# Reshaping a minibinder against an HPt domain

The binder covered a mostly helical surface of an HPt domain-containing protein from a Chloroflexota bacterium. Methionines, a tryptophan and exposed glycines formed the middle of this surface, with charged side chains around the rim. All structures and binding effects described here were computed rather than measured.

Target sequence: MYVFNISIRVLDNYILRVGILQSMDDFDVEEWAEMQTKYVTHIISEIPKIKAALNSKDYEGLRIFGHNIKGSGGMYGFDDVTDVGFKMESLAKAEDFNSLEAVVGELETIINAKNCK

Starting sequence of the 92-residue binder: DNLFEGVTPEQSRKRMKLALTQLKKLFEKALANGDGEGYTRDDFIAIVKNFMLLMGSENEYYSDLEEIVSLAENEQSDDVIAKLEELIEENS

At the outset, the binder's first helix lay across target Glu31, Trp32, Met35 and Met75, while its second reached target His67, Lys70, Gly71 and Met75. Each trial introduced mutations into the working design, meaning the best binder so far, and was compared with it.

## Trial 1: p.Leu26Phe/p.Asp43Met

Binder Leu26, in the first helix, rested on target Gly74 and Met75, while Asp43, in the second, formed a salt bridge with target Lys70. With both mutations, the binder was predicted to rank below the working design. It could not be placed reliably on the target. Methionine cannot form a salt bridge, and phenylalanine may have crowded the surface, but the two effects were not separated.

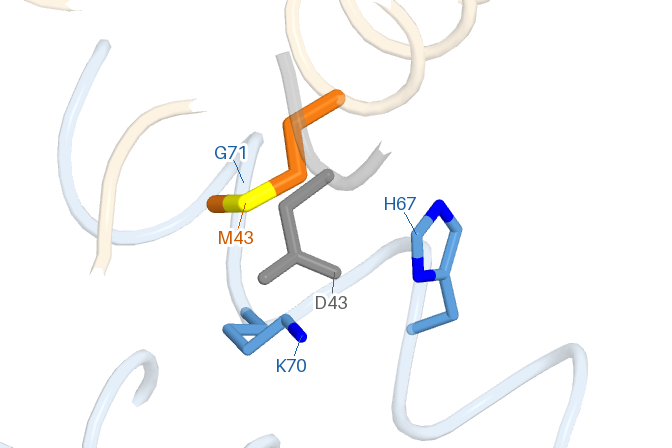
The p.Asp43Met site near target His67, Lys70 and Gly71, with the old side chain gray, the new one orange and target residues blue. Dashes in these pictures mark polar contacts in a single prediction; only those that persist from model to model count as bonds in the text.

## Trial 2: p.Lys14Met/p.Tyr39Glu

Binder Lys14, in the first helix, grazed target Asp28 and Glu31; the binder's loop residue Tyr39 had no steady partner. Once these mutations were applied, binding was expected to weaken. No dependable binding arrangement emerged. Removing a positive charge beside acidic target residues may have contributed.

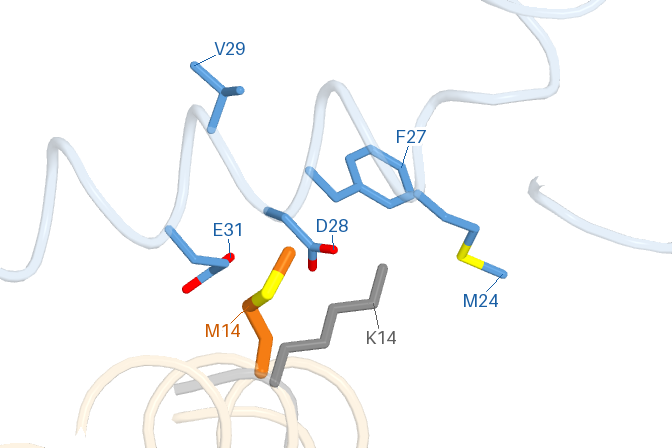
The p.Lys14Met site near target Asp28 and Glu31, with the variant laid onto the earlier pose.

## Trial 3: p.Arg15Tyr/p.Tyr39Leu

Binder Arg15, in the first helix, lay against target Glu31 and Met35 and formed salt bridges with Glu31 and Glu34, though it also approached the like-charged target Lys38. Binder Tyr39 had no regular contact. The predicted binding outlook was strongly negative. The variant's position was uncertain, plausibly because tyrosine could not replace arginine's charge pairing, although the loop mutation may also have mattered.

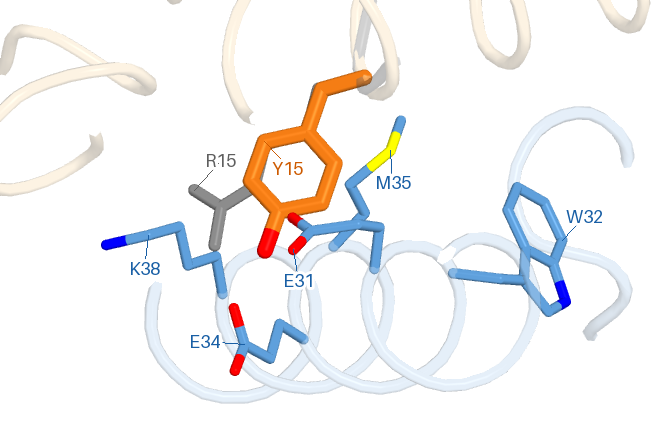
The p.Arg15Tyr site near target Glu31, Glu34, Met35 and Lys38, with the variant superimposed on the earlier pose.

## Trial 4: p.Ala19Gly/p.Gly38Phe

Binder Ala19, in the first helix, brushed target Met35 and Met75, and Gly38, in a loop, just reached target Phe86. The computed effect on affinity was highly beneficial, and this variant became the working design.

Gly19 kept the same light contacts, while Phe38 settled against target Lys70 and Thr82. The binder shifted: its Asp1 paired with target Lys38, Asn50 met target Ser72, and Leu54 met target Tyr39. Binder Arg15 moved away from target Glu34 and Lys38, and Leu26 left target Gly74. The new ring may have supplied a foothold and the glycine room to move, but neither was tested alone.

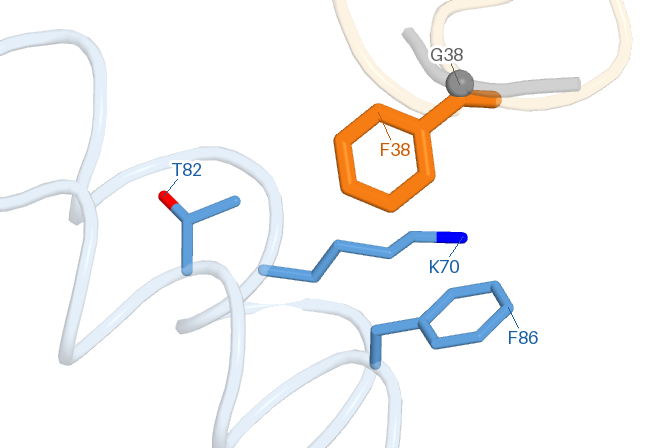
The p.Gly38Phe site with target Lys70, Thr82 and Phe86.

## Trial 5: p.Leu18Tyr/p.Ile47Leu

Binder Leu18, in the first helix, nestled among target Met24, Glu31, Trp32 and Met35. Ile47, in the second, covered target Gly71 and Met75. The variant was predicted to rank far below the working design, and its docking was unresolved. A rigid, polar-tipped tyrosine may have fitted poorly in the largely hydrophobic site, or leucine's different branching may have disturbed the second helix's fit.

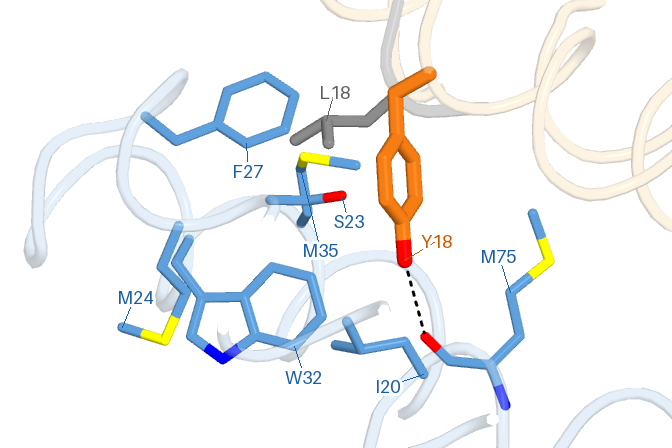
The p.Leu18Tyr site with target Met24, Phe27, Trp32 and Met35.

## Trial 6: p.Leu18Met/p.Glu37Asp

Binder Leu18 occupied that same site beside target Trp32, while Glu37, in the loop, had no lasting contact. With these mutations, binding was expected to strengthen greatly, and both were carried forward.

Met18 kept target Glu31 and Trp32 but exchanged Met24 and Met35 for Phe27 and Asp28. Asp37 made a backbone hydrogen bond with target Lys70 and leaned on target Phe86. Binder Lys17 and Asp43 also gained packing against target Asp26 and Lys70, respectively. Flexible methionine may have followed the surface better than leucine or tyrosine, and the shorter acid may have let the loop approach; the gain belonged to the pair.

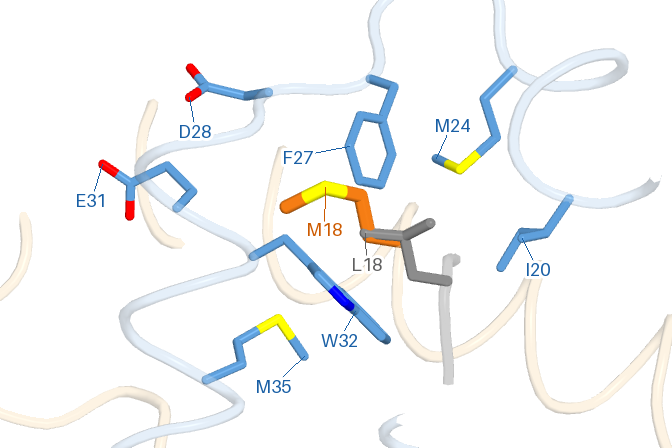
The p.Leu18Met site with target Phe27, Asp28, Glu31 and Trp32.

## Trial 7: p.Lys83Leu/p.Glu89Ala

Binder Lys83 and Glu89 sat in the fourth helix, without steady target contacts. The modelled binding outlook was negative. Neither replacement engaged the target, yet binder Asp37 lost its contacts and Asp43 its packing against target Lys70. Any influence was presumably indirect.

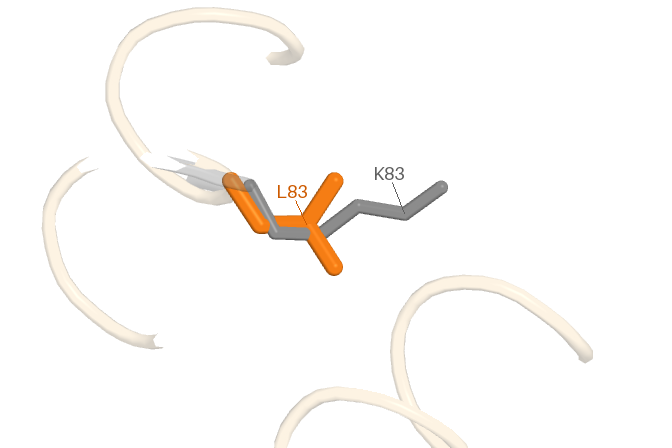
The p.Lys83Leu site, with no target residue near enough to draw.

## Trial 8: p.Asp1Ser/p.Phe38Gly

Binder Asp1, at the chain's tip, formed a salt bridge with target Lys38, and loop residue Phe38 lay against target Lys70, Thr82 and Phe86. The predicted effect on affinity was detrimental. Ser1 offered only a hydrogen bond to that lysine, and Gly38 made no steady contact. Binder Asp37 also disengaged, and Asp43 stopped packing against target Lys70. The ring may have supported this edge, although the lost charge could share the blame.

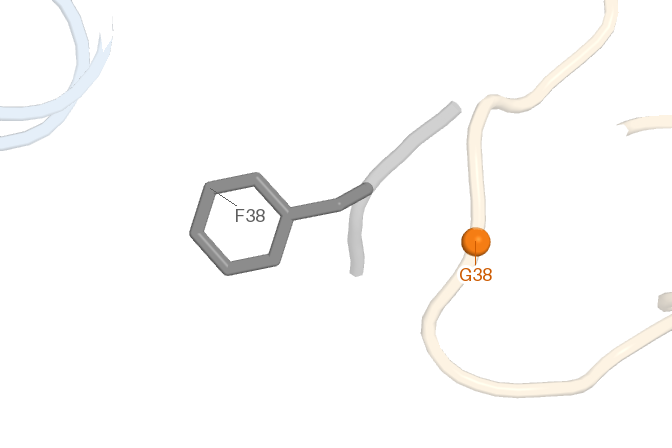
The p.Phe38Gly site, with the old binder laid onto the new pose and no target residue close enough to draw.

## Trial 9: p.Ser63Ala

Binder Ser63, in the third helix, had no consistent target partner. With alanine there, the binder was predicted to rank below the working design. Ala63 had no partner either, so the contacts did not explain the result.

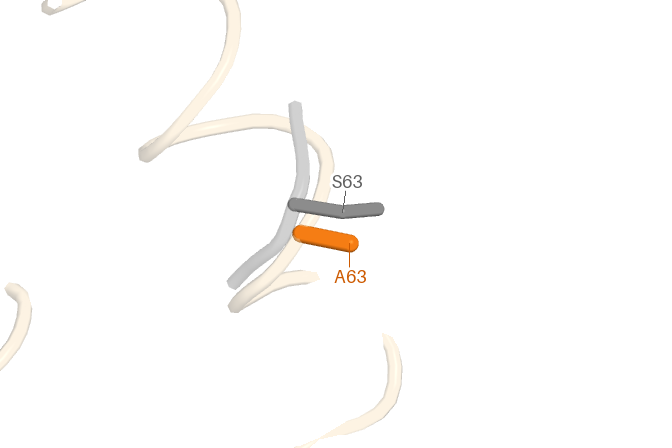
The p.Ser63Ala site, with no target residue within drawing range.

## Trial 10: p.Asp43Glu/p.Phe51Tyr

In the binder's second helix, Asp43 lay against target Lys70 and paired with its charge, while Phe51 touched target Met75. With these mutations, binding was expected to weaken sharply. Both replacements kept those contacts, but binder Asp37 disengaged and Phe38 left target Lys70. The longer acid may have displaced the loop, or tyrosine's hydroxyl may have suited its nonpolar surroundings poorly.

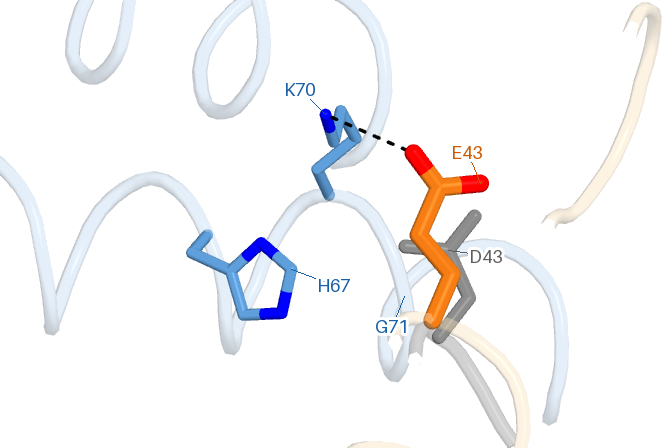
The p.Asp43Glu site with target His67, Lys70 and Gly71.

## Trial 11: p.Asn2Glu/p.Leu54Ile

Binder Asn2, in the opening loop, skimmed target Lys38; Leu54, in the second helix, rested against target Tyr39 and His42. The computed binding outlook was strongly negative. No trustworthy placement was found. Isoleucine branches closer to the backbone and may have fitted those rings poorly, though its effect was not isolated.

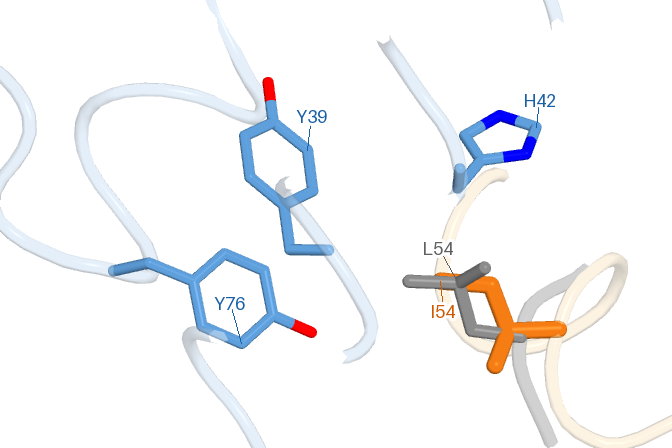
The p.Leu54Ile site near target Tyr39, His42 and Tyr76, with the variant overlaid on the earlier pose.

## Trial 12: p.Ile47Ala

Binder Ile47 covered target Gly71 and Met75 from the second helix. The predicted effect on affinity was beneficial, and the mutation joined the working design.

Ala47 only grazed target Gly71, Ser72 and Met75. However, binder Tyr39 gained a hydrogen bond to the backbone of target Gly71, Met18 reached target Met35, and Leu26 regained target Gly74. Binder Lys17 left target Asp26, Phe38 loosened from target Lys70, and Gln22 lost its hydrogen bond to the backbone of target Met75. Glycine leaves a helix's backbone exposed, so trimming the side chain opposite probably made room for neighbours to reach it.

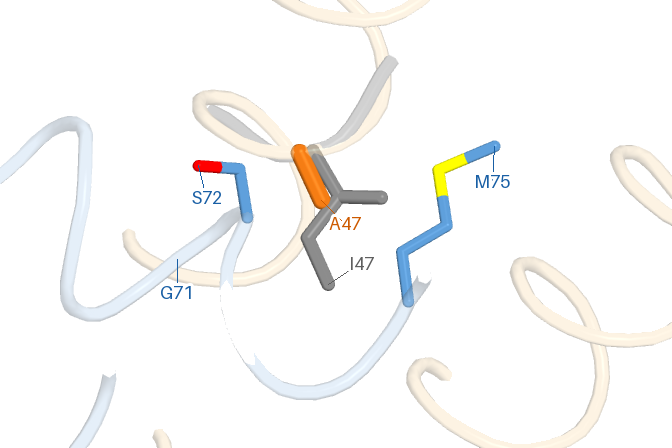
The p.Ile47Ala site with target Gly71, Ser72 and Met75.

## Trial 13: p.Leu26Ala/p.Phe51Met

Binder Leu26 touched target Gly74 and Met75, and Phe51 met that methionine from the second helix. The variant was predicted to rank alongside the working design, which was retained. Ala26 lost contact, while Met51 stayed on target Met75. Binder Lys17 regained target Asp26 and Asn50 hydrogen-bonded to target Tyr76, perhaps offsetting the loss.

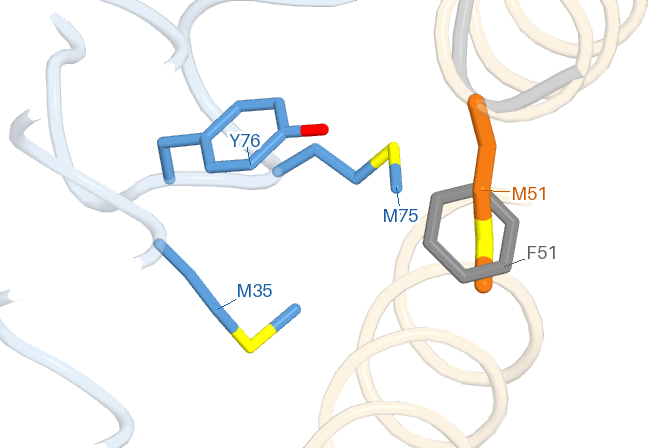
The p.Phe51Met site with target Met35, Met75 and Tyr76.

## Trial 14: p.Leu3Trp/p.Arg15Met

Binder Leu3, in the opening loop, lay on target Met35 and Lys38. Arg15 touched target Met35 and formed a salt bridge with target Glu31. With these mutations, binding was expected to weaken.

Trp3 additionally reached target Tyr76, as did binder Asn50, and Met15 preserved the packing without the salt bridge. Binder Gln11 lost its hydrogen bond to target Glu31, and Met18 left target Phe27. Extra nonpolar contact apparently did not repay the polar losses.

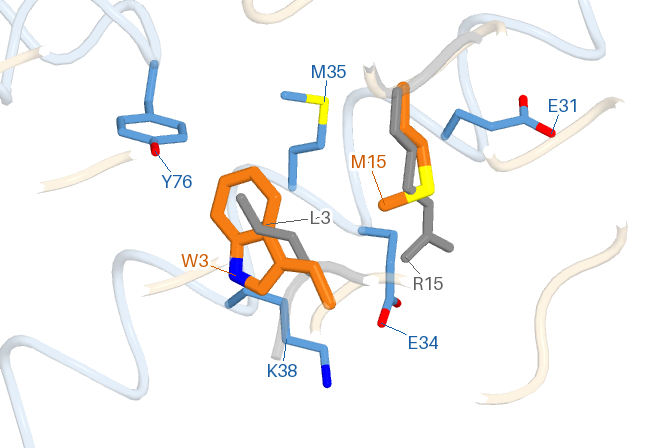
The p.Leu3Trp/p.Arg15Met sites with target Glu31, Met35, Lys38 and Tyr76.

## Trial 15: p.Phe38Trp/p.Asn50Thr

Binder Phe38 now only brushed target Lys70, while Asn50, in the second helix, touched target Tyr39 and Ser72. The predicted binding outlook was neutral, and neither mutation was kept. Trp38 remained marginal, and Thr50 retained only target Ser72. The larger ring seemingly found nothing more to hold.

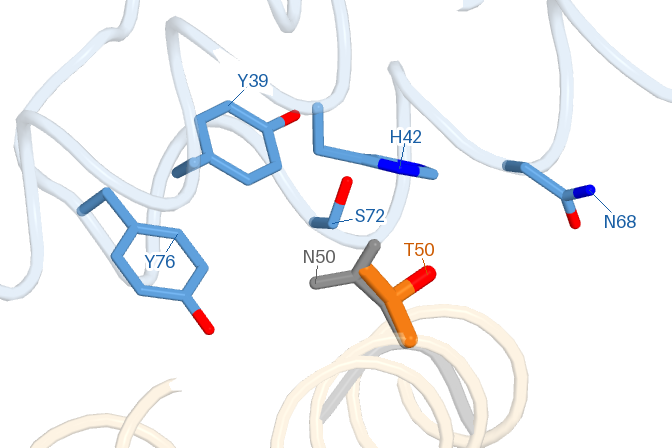
The p.Asn50Thr site with target Tyr39, Ser72 and Tyr76.

## Trial 16: p.Arg13Lys/p.Asn50Thr

Binder Arg13, in the first helix, had no steady target contact, and Asn50 lay against target Tyr39 and Ser72. No appreciable effect on affinity was predicted, so the working design stood. Lys13 preserved the charge without engaging the target. Thr50 again lost target Tyr39, suggesting that this particular contact was dispensable.

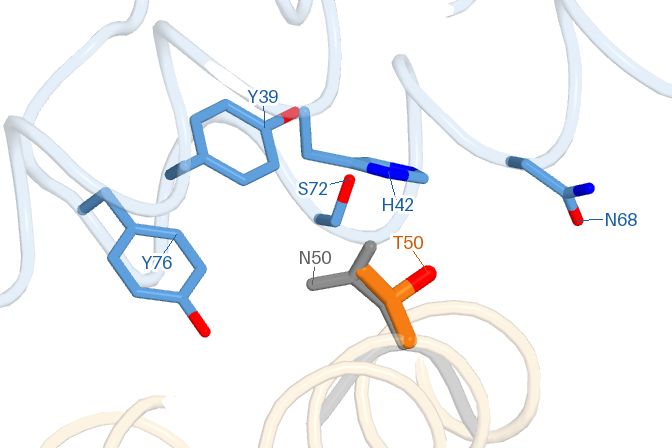
The p.Asn50Thr site with target Tyr39, His42 and Ser72.

## Trial 17: p.Asp42Glu/p.Asp43Leu

In the binder's second helix, Asp42 made a backbone hydrogen bond with target His67. Asp43 hydrogen-bonded to that histidine and formed a salt bridge with target Lys70, despite lying near target Glu89. The variant was predicted to rank below the working design.

Glu42 scarcely reached target His67, and Leu43 made only nonpolar contact with target Lys70 and Gly71. Binder Asp37 and Tyr39 lost their hydrogen bonds, and Gln22 left target Met75. The short aspartates had probably helped organize this polar edge.

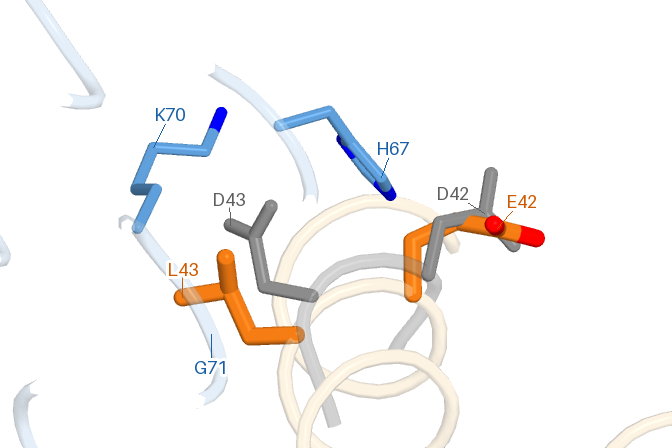
The p.Asp42Glu/p.Asp43Leu sites with target His67, Lys70 and Gly71.

## The final design

The best design came from trial 12 and carried p.Leu18Met/p.Ala19Gly/p.Glu37Asp/p.Gly38Phe/p.Ile47Ala. It was predicted to bind far better than the starting design, with a confidently modelled interface.

Final sequence: DNLFEGVTPEQSRKRMKMGLTQLKKLFEKALANGDGDFYTRDDFIAAVKNFMLLMGSENEYYSDLEEIVSLAENEQSDDVIAKLEELIEENS

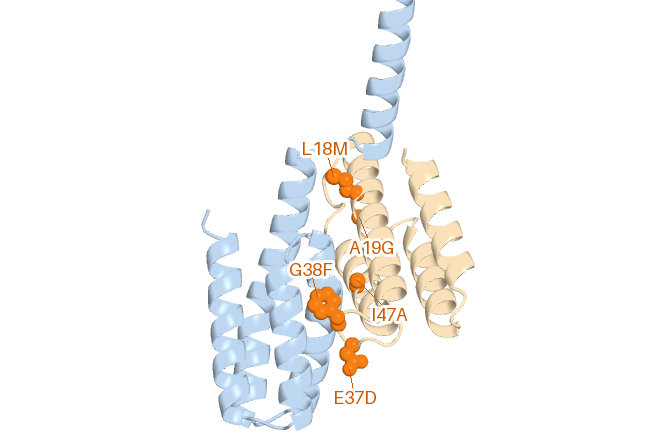
The final complex, with the target pale blue, the binder pale orange and side chains that differ from the start shown as orange spheres.

## What this target wants from a binder

The predictions favored adaptable nonpolar side chains in the middle of the interface: binder Met18 against target Phe27, Trp32 and Met35, Leu23 and Phe51 around target Met75, and Leu54 against target Tyr39 and His42. Small residues were favored at binder positions 19 and 47, with the clearest evidence for Ala47 opposite target Gly71.

At the rim, they favored complementary polar groups: binder Gln11, Lys14 and Arg15 toward target Asp28 and Glu31, Asp1 toward target Lys38, and short aspartates at 37, 42 and 43 toward target His67 and Lys70. The binder's loop did best with an aromatic residue at 38, and its Tyr39 bonded to the target's exposed backbone.

Changes to approach cautiously included removing those charges, lengthening Asp43, and placing tyrosine at binder position 18 or 51, although each was tested only alongside another mutation. Even changes away from the interface lowered predicted binding, so lack of contact did not make a position safe to alter.